Student: What surface of the target does this nanobody cover?

Tutor: The target is an HTH iclR-type domain-containing protein from Psychrobacter, possibly just one domain of it. The nanobody covers a helix face and the neighbouring strands and loops, mainly with CDR1 and CDR3. All structures and binding outcomes here come from computation, and none is measured.

Student: Here are the sequences, numbered straight along each chain without an antibody scheme.

Target: MMNGPIEKIFRIMRLINSSNQPLNPREIADKTDMNIRTVQRLALHLTEEGLIDFGNRSNGYEFMKKGLKV

Starting nanobody: QVQLQESGGGLVQAGGSLRLSCAASGRTDVIRITGWFRQAPGKEREFVAAIIWSSGSTKYVDSVKGRFTISRDNSKNTVYLEMNSLKPEDTAVYYCGARLYDSSGLGGEEEYAYWGQGTQVTVSS

Backbone model:
């Protein structure tokens, strides 16, 4: 099976939607075994589409499922 | 998304000065760190300087300390690299990069998600 852009998006979304904690790009990359450059680009894109949320945290900006209070 | 555009490169004699600009557009509110890197022909891209947007904290490669200054203008979403006492070994294409998270490791180019097209700096002897 090819590891294309759509599959990478779903891997990020599954991780974020299953987490009750915000995740920074390093954490997402480690948990999905993805290139951190790609993680940042895709996670921001998902945020712009309204599919995940984005927040400013002490360790930088973090990504979270929609509606998570932080 | 984030777009970056470098400017300010050029030809200068050794001992001279240049100021590079990295103008950010698009979703600039998500940028945490801007870094300058440079690449001479046939060499790997090397870290030059970085600034953390929230704190203003900076880091420099040793070879440019005391000669280069990185700064940020929040009102223009622009990061500058003031280069003084330029040497021929500073000749390179200079790139600015942006990343969306903080960490102690500012110098790793693989951590930067967005890049400009580069601006050439040539220092003649």
């Amino acid at each position: 099976m090819m590891n294309g852009p759509i599959e990478k998006i779903f891997r990020i979304m599954r991780l974020i939607n299953s987490s009750n904690q915000p995740l920074n790009p390093r954490e997402i990359a480690d948990k999905t075994d993805m290139n951190i450059r790609t993680v940042q680009r895709l996670a921001l894109h998902l945020t712009e589409e309204g599919l995940i949320d984005f927040g400013n945290r002490s360790n930088g900006y973090e990504f979270m499922k929609k509606g998570l209070k932080v | 998304q984030v777009q970056l555009q470098e400017s300010g490169g050029g030809l200068v004699q050794a001992g001279g000065s240049l100021r590079l600009s990295c103008a950010a557009s698009g979703r600039t509110d998500v940028i945490r760190i801007t870094g300058w890197f440079r690449q001479a022909p046939g060499k790997e891209r090397e870290f030059v300087a970085a600034i953390i947007w929230s704190s203003g904290s900076t880091k420099y490669v040793d070879s440019v300390k005391g000669r280069f200054t990185i700064s940020r203008d929040n009102s223009k979403n622009t990061v500058y690299l003031e280069m003084n006492s330029l040497k021929p070994e500073d000749t390179a294409v200079y790139y600015c990069g942006a990343r969306l998270y903080d960490s102690s490791g500012l110098g790793g180019e693989e951590e930067y998600a967005y890049w400009g097209q580069g601006t050439q700096v040539t220092v003649s002897s």

The first variant has methionine in place of Val30, in CDR1, and aspartate in place of Glu111, in CDR3. What happens?

Tutor: Val30 rests on the target's Leu44 and Phe54, while Glu111 forms a salt bridge with its Arg26 and a backbone hydrogen bond to its Gln40. The prediction is a large loss, with no reliable placement of the nanobody, so neither mutation can be singled out. The start remains the running best.

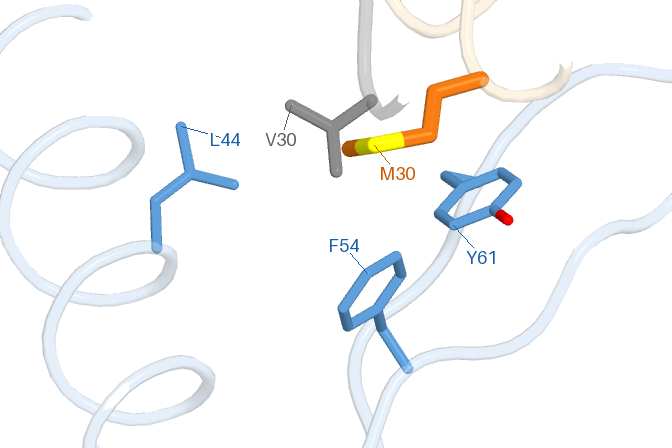
Methionine in place of Val30 near the target's Leu44, Phe54 and Tyr61, with the old side chain gray, the new one orange and the target blue. The close-ups each come from a single predicted structure, whose polar contacts are dashed; a bond that most other predictions lack is treated as absent in the text.

Student: And methionine in place of Val30, leucine in place of Ile31 and tyrosine in place of Glu109?

Tutor: Beside Val30, Ile31 grazes the target's Tyr61, and Glu109's backbone bonds to its Arg37. The modelled interface improves, making this the running best. Met30 reaches the target's Phe63 as well as Leu44 and Phe54, while Leu31 and Tyr109 make no lasting contact. The longer, flexible chain may fill that hydrophobic patch better, though its contribution is not isolated.

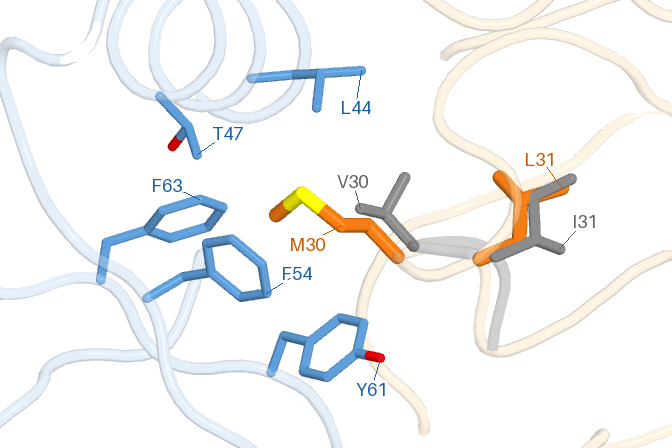
Methionine at 30 and leucine at 31, with the target's Leu44, Phe54, Tyr61 and Phe63.

Student: What about tyrosine in place of Asp102 and serine in place of Gly107, in CDR3?

Tutor: Asp102 touches the target's Asn59 and bonds to its Gly60 backbone; Gly107 has no regular partner. This variant comes out far behind in the prediction, without a dependable pose. A bulky ring may suit that target loop poorly, or CDR3 may need glycine's flexibility.

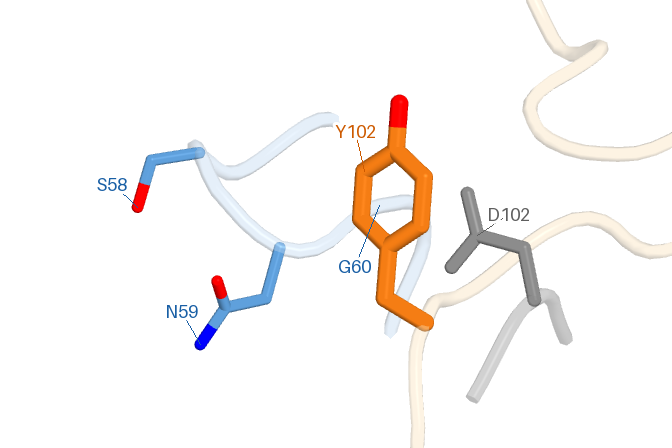
Tyrosine in place of Asp102, with the target's Ser58, Asn59 and Gly60.

Student: Phenylalanine in place of Arg32, with glycine in place of Arg99?

Tutor: Arg32 lies against the target's Gly60 and Tyr61, and Arg99 only brushes its Gln40. This is a predicted gain and becomes the running best. Phe32 covers the target's Ser58, Asn59 and Gly60. The binder's Leu100 gains a backbone-to-backbone hydrogen bond with the target's Tyr61, and Tyr101 bonds to its Asn24 while leaving Ile36 and Gln40. Shedding two positive charges near an arginine-rich surface may help, as may glycine letting CDR3 resettle.

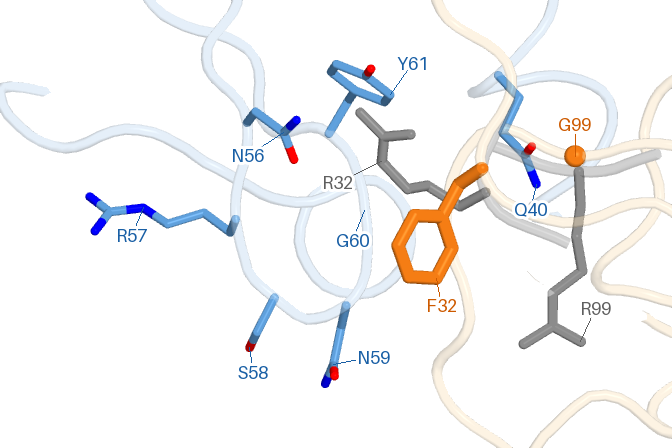
Phenylalanine at 32 and glycine at 99, with the target's Gln40 and Asn56 through Tyr61.

Student: Methionine in place of Leu31, proline in place of Ser103 and phenylalanine in place of Ala113?

Tutor: Leu31 skims the target's Tyr61, Ser103 meets its Arg26, and Ala113 sits against its Arg37 and Gln40, with a backbone bond to Arg41. Together they are expected to hurt badly, and no credible complex emerges. A ring may not fit where alanine meets the helix, and proline may distort CDR3.

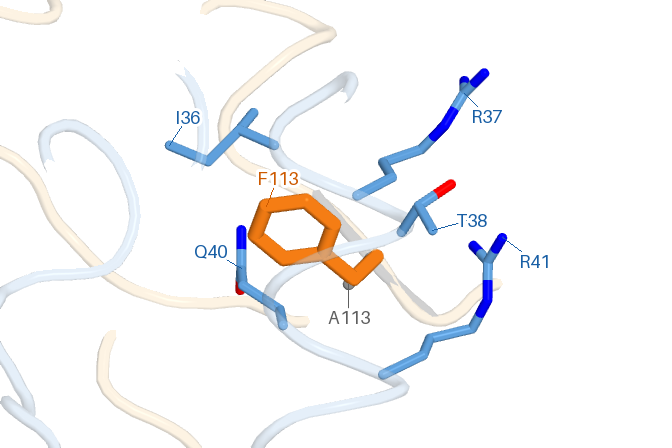
Phenylalanine in place of Ala113, laid onto the earlier design's pose, with the target's Arg37, Gln40 and Arg41.

Student: Suppose we restore valine in place of Met30 and arginine in place of Phe32.

Tutor: Met30 now spans the target's Leu44, Phe54, Tyr61 and Phe63, and Phe32 covers its loop from Ser58 to Gly60. The modelled interface deteriorates sharply. Arg32 bonds to the target's Asn56, but Val30 reaches neither phenylalanine, and Asp29 loses its backbone bond to the target's Tyr61. Gly99 is still present, so it apparently cannot sustain the gains without this pair.

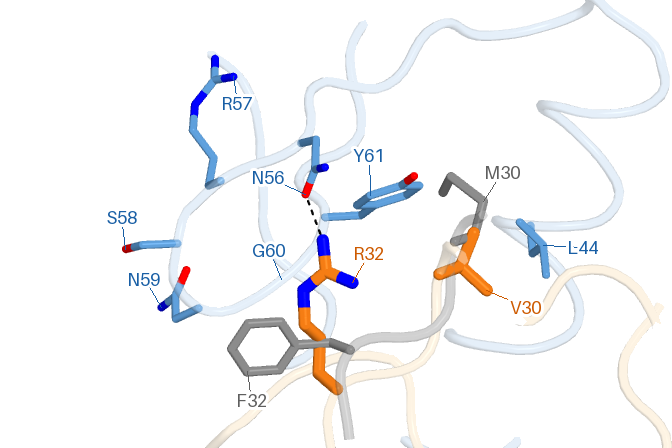
Valine at 30 and arginine at 32, with the target's Leu44 and Asn56 through Tyr61.

Student: Alanine in place of Arg27, phenylalanine in place of Met30 and methionine in place of Leu31?

Tutor: Arg27 leans on the target's Leu44 and Glu48, Met30 fills the hydrophobic patch, and Leu31 is peripheral. The variant is predicted to bind more weakly. Ala27 loses the target's Glu48, and Phe30 trades its Tyr61 and Phe63 for Thr47; Met31 stays peripheral. A rigid ring probably follows the patch less well than methionine.

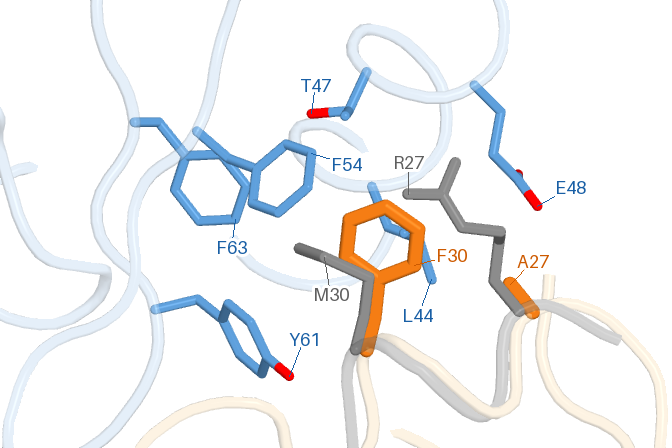
Alanine at 27 and phenylalanine at 30, with the target's Leu44, Thr47, Glu48, Phe54, Tyr61 and Phe63.

Student: Serine in place of both Asp29 and Met30, with arginine in place of Phe32?

Tutor: Asp29's backbone bonds to the target's Tyr61, between Met30 on the patch and Phe32 on the loop. The predicted loss is large, and the nanobody finds no convincing position. Replacing both hydrophobic side chains with polar ones plausibly removes CDR1's hold.

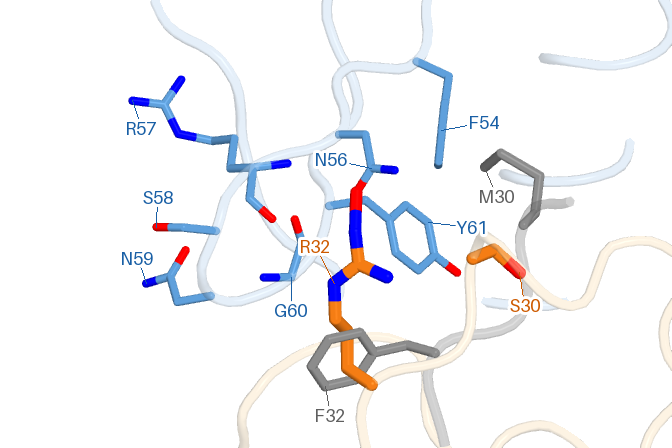
Serine at 30 and arginine at 32, with the target's Phe54 and Asn56 through Tyr61.

Student: Tyrosine in place of Phe32 and tryptophan in place of Leu100?

Tutor: Phe32 covers the loop, while Leu100 touches the target's Gln40 and bonds through its backbone to both Gln40 and Tyr61. This pair falls far behind in the prediction, leaving the binding mode unresolved. Tryptophan may be too bulky between helix and strand, though the added hydroxyl at 32 could also matter.

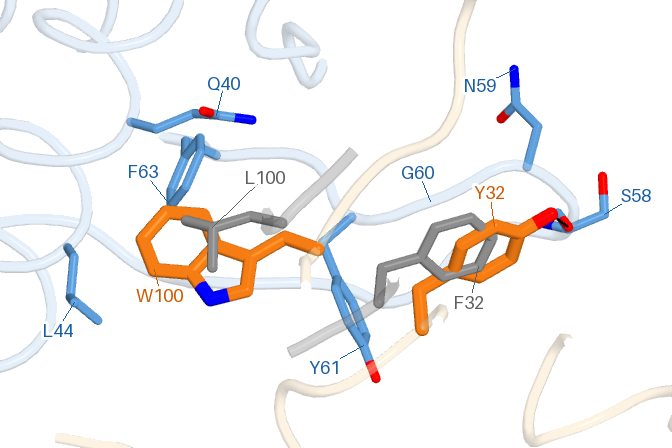
Tyrosine at 32 and tryptophan at 100, with the target's Gln40, Leu44, Asn59 and Tyr61.

Student: Leucine in place of Phe32, glutamate in place of Tyr101 and phenylalanine in place of Tyr114?

Tutor: Tyr101 bonds to the target's Asn24, touches its Pro25, and shares its Asn59 and Gly60 with Phe32. Tyr114 rests on its Arg41 and Leu44. The modelled interface deteriorates greatly. Phe114 keeps its partners, but Leu32 retains only the target's Asn59 and Glu101 only its Pro25. Broad rings seem to cover these loops better.

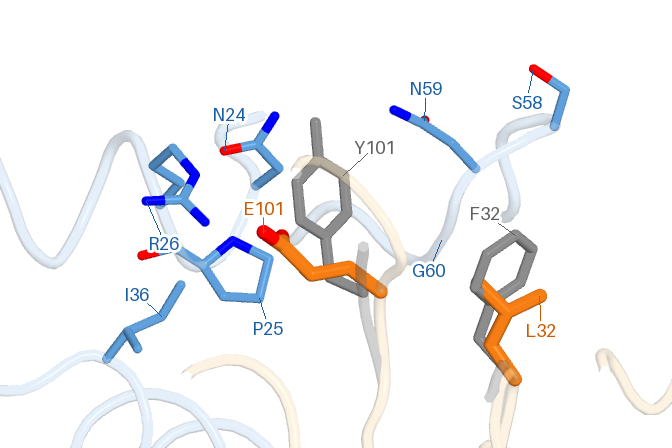
Leucine at 32 and glutamate at 101, with the target's Asn24, Pro25, Asn59 and Gly60.

Student: Isoleucine in place of Leu31 and aspartate in place of Glu111?

Tutor: Leu31 hardly meets the target's Tyr61, whereas Glu111 has the salt bridge to its Arg26 and the backbone bond to its Gln40. The variant comes out ahead in the prediction and is the new running best. Ile31 remains marginal, and Asp111 keeps the backbone bond but loses the bridge. Elsewhere, the binder's Gln1 bonds to the target's His45, and Tyr112's backbone to its Arg37, suggesting a subtle repositioning. Asp111 also appears in the first variant, so its effect probably depends on its surroundings.

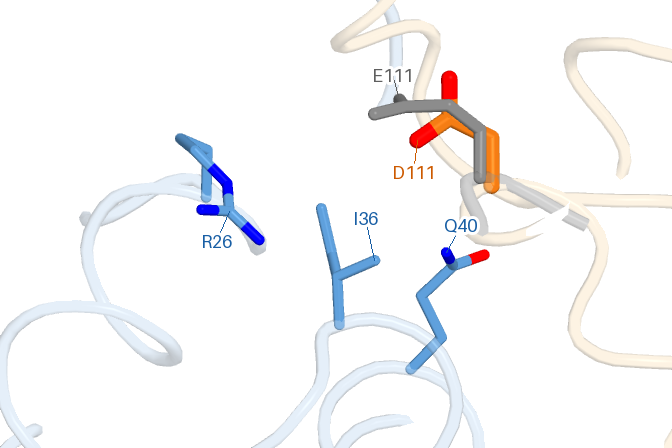
Aspartate in place of Glu111, with the target's Arg26, Ile36 and Gln40.

Student: Histidine in place of Phe32, phenylalanine in place of Tyr101 and isoleucine in place of Tyr112?

Tutor: Phe32 spans the target's Ser58 through Tyr61, Tyr101 bonds to its Asn24, and Tyr112's backbone to its Arg37. Predicted binding is much weaker. His32 bonds to the target's Asn59 backbone but leaves Ser58, Phe101 lacks the Asn24 bond, and Ile112 scarcely reaches Arg37. Keeping rings at 32 and 101 seems insufficient when those two hydrogen bonds go.

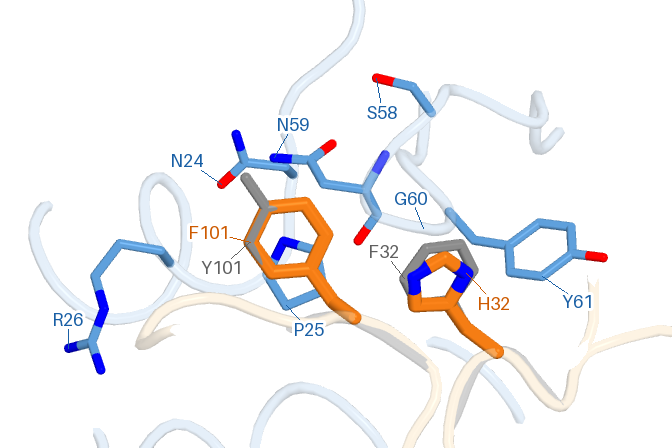
Histidine at 32 and phenylalanine at 101, with the target's Asn24, Pro25 and Ser58 through Tyr61.

Student: Tyrosine in place of Asp102 and arginine in place of Gly105?

Tutor: Asp102 now pairs backbone to backbone with the target's Asn59, and Gly105 has no stable contact. The result is a large predicted loss. Tyr102 keeps that pairing and Arg105 finds no partner, but Tyr101 shifts toward the target's Arg26 and Ile36, losing its Asn24 bond. The harm may come indirectly, through CDR3's shape.

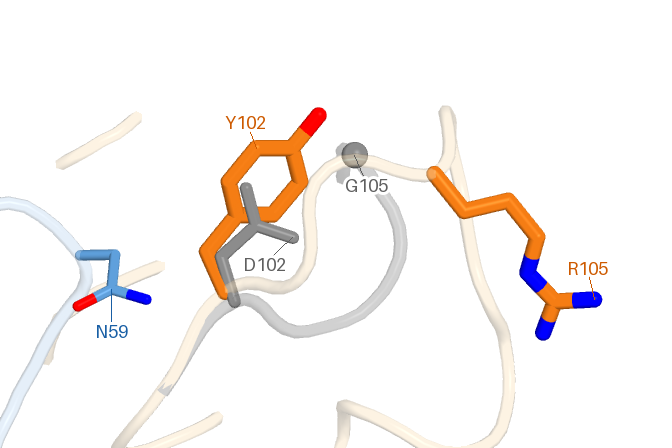
Tyrosine at 102 and arginine at 105, with the target's Asn59.

Student: Tryptophan in place of Met30 and methionine in place of Leu100?

Tutor: Met30 occupies the patch, and Leu100 links the target's Gln40 and Tyr61. These mutations are expected to hurt considerably. Trp30 exchanges the target's Tyr61 and Phe63 for Thr47 and Glu48. Met100 keeps its backbone bonds and extends onto the target's Leu44, Tyr61 and Phe63, while Tyr112 loses its bond to the target's Arg37. Two larger side chains may crowd the same patch.

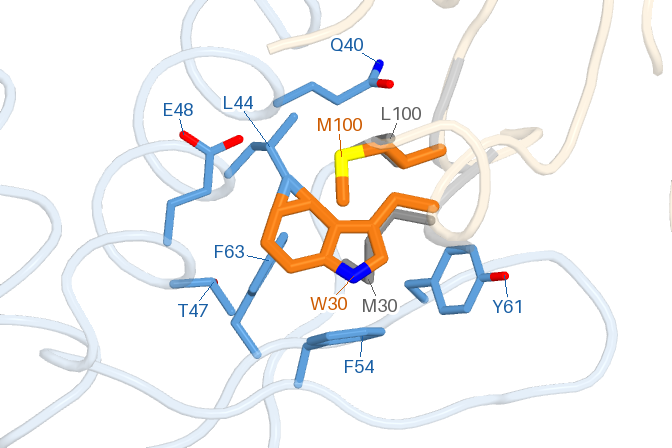
Tryptophan at 30 and methionine at 100, with the target's Gln40, Leu44, Glu48, Tyr61 and Phe63.

Student: Tryptophan in place of Ile31 and methionine in place of Ser103?

Tutor: Ile31 just brushes the target's Tyr61, and Ser103 its Arg26 and Ile36. The modelled interface deteriorates severely. Trp31 adds no contact and Met103 settles against the target's Arg26, while the binder's Gln1 loses the target's Leu44 and His45. The local contacts do not explain so large a drop.

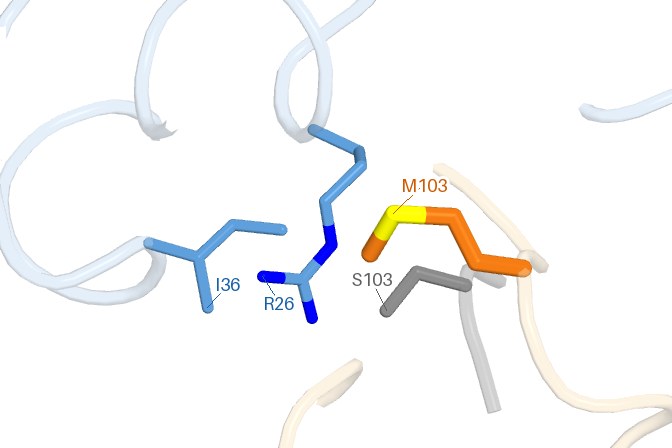
Methionine in place of Ser103, with the target's Arg26 and Ile36.

Student: Leucine in place of Asp29 and arginine in place of Tyr109?

Tutor: Asp29's backbone bonds to the target's Tyr61, and Tyr109 now lies against its Arg37. This variant comes out behind in the prediction. Leu29 preserves the bond, but Arg109 loses contact and Tyr112's bond to the target's Arg37 disappears. Repulsion between the arginines is a plausible cause.

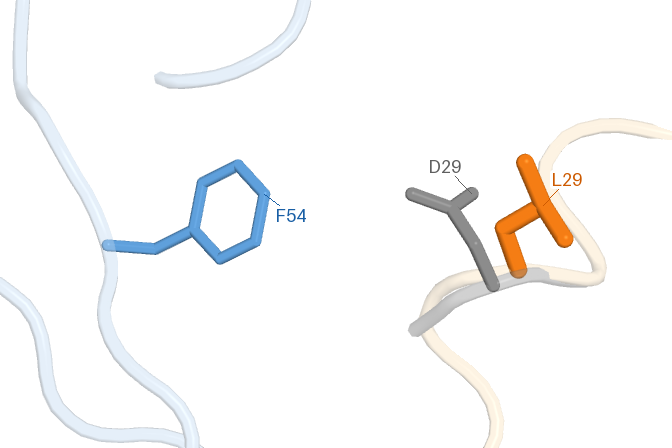
Leucine in place of Asp29, with the target's Phe54.

Student: Tryptophan in place of Asp102 and asparagine in place of Tyr112?

Tutor: Both use their backbones, Asp102 with the target's Asn59 and Tyr112 with its Arg37. The predicted loss is heavy, with no trustworthy docking. These side chains may shape the loop that presents those backbones, which would fit the earlier losses at both positions.

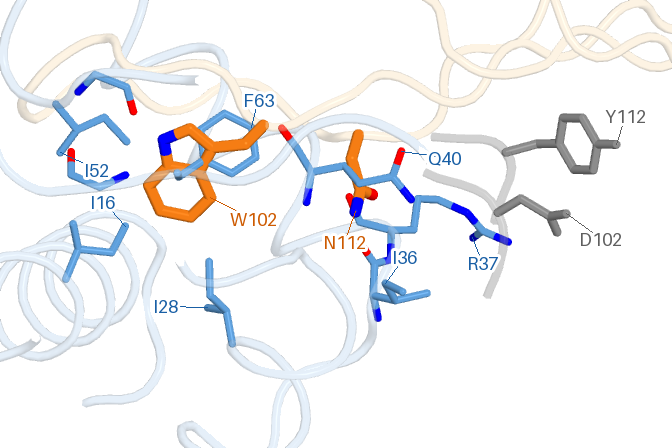
Tryptophan at 102 and asparagine at 112, laid onto the earlier design's pose, with target residues including Ile36, Arg37 and Gln40.

Student: Methionine in place of both Arg27 and Ile31, with valine in place of Met30?

Tutor: Arg27 meets the target's Leu44 and Glu48, Met30 covers the patch, and Ile31 sits at the edge. The variant is predicted to bind far more weakly. Met27 and Met31 keep their predecessors' contacts, but Val30 misses the target's Tyr61 and Phe63, and Gln1 loses a bond to its His45. Valine again looks too short, although the lost charge at 27 may contribute.

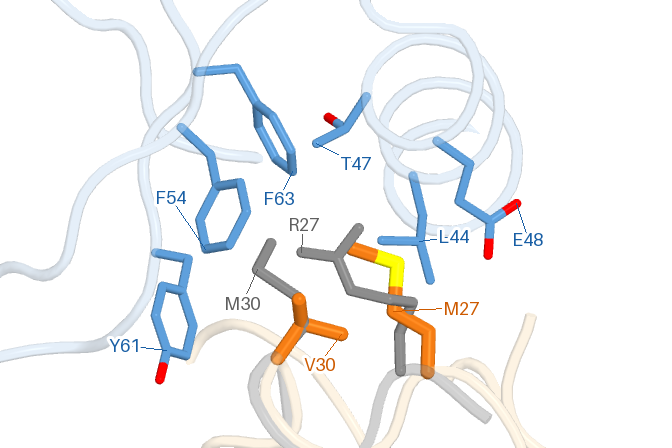
Methionine at 27 and valine at 30, with the target's Leu44, Glu48, Phe54, Tyr61 and Phe63.

Student: Which design is best overall?

Tutor: The running best, carrying Met30, Phe32, Gly99, Tyr109 and Asp111, with the original Ile31 restored. It comes out far ahead of the start in the prediction, with a confidently modelled interface.

Its sequence: QVQLQESGGGLVQAGGSLRLSCAASGRTDMIFITGWFRQAPGKEREFVAAIIWSSGSTKYVDSVKGRFTISRDNSKNTVYLEMNSLKPEDTAVYYCGAGLYDSSGLGGYEDYAYWGQGTQVTVSS

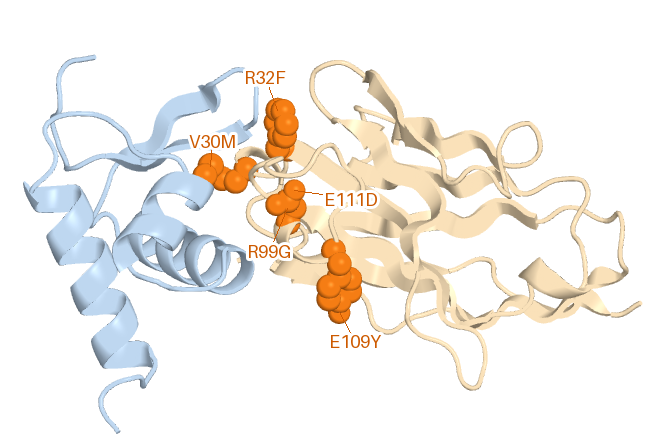
The whole final complex, with the target pale blue, the binder pale orange and side chains that differ from the start as orange spheres.

Student: So what does this target want from a binder?

Tutor: The predictions favor a long, flexible hydrophobic side chain at 30, such as methionine, on the target's Leu44, Phe54, Tyr61 and Phe63. They favor phenylalanine at 32 over its Ser58 to Tyr61 stretch, and tyrosine at 101 bonding to its Asn24. Leucine at 100 and small alanine at 113 suit the helix face, flanked by Gln1, Arg27, Tyr109 and Tyr114. Backbone hydrogen bonds from 29, 100, 102 and 111 to 113 tie the interface together, while the salt bridge to the target's Arg26 appears dispensable.

They disfavor short side chains or rings at 30, added bulk at 100, 102 or 113, and arginine at 32 or 109. Every variant combines mutations, so each preference for a single position remains an inference.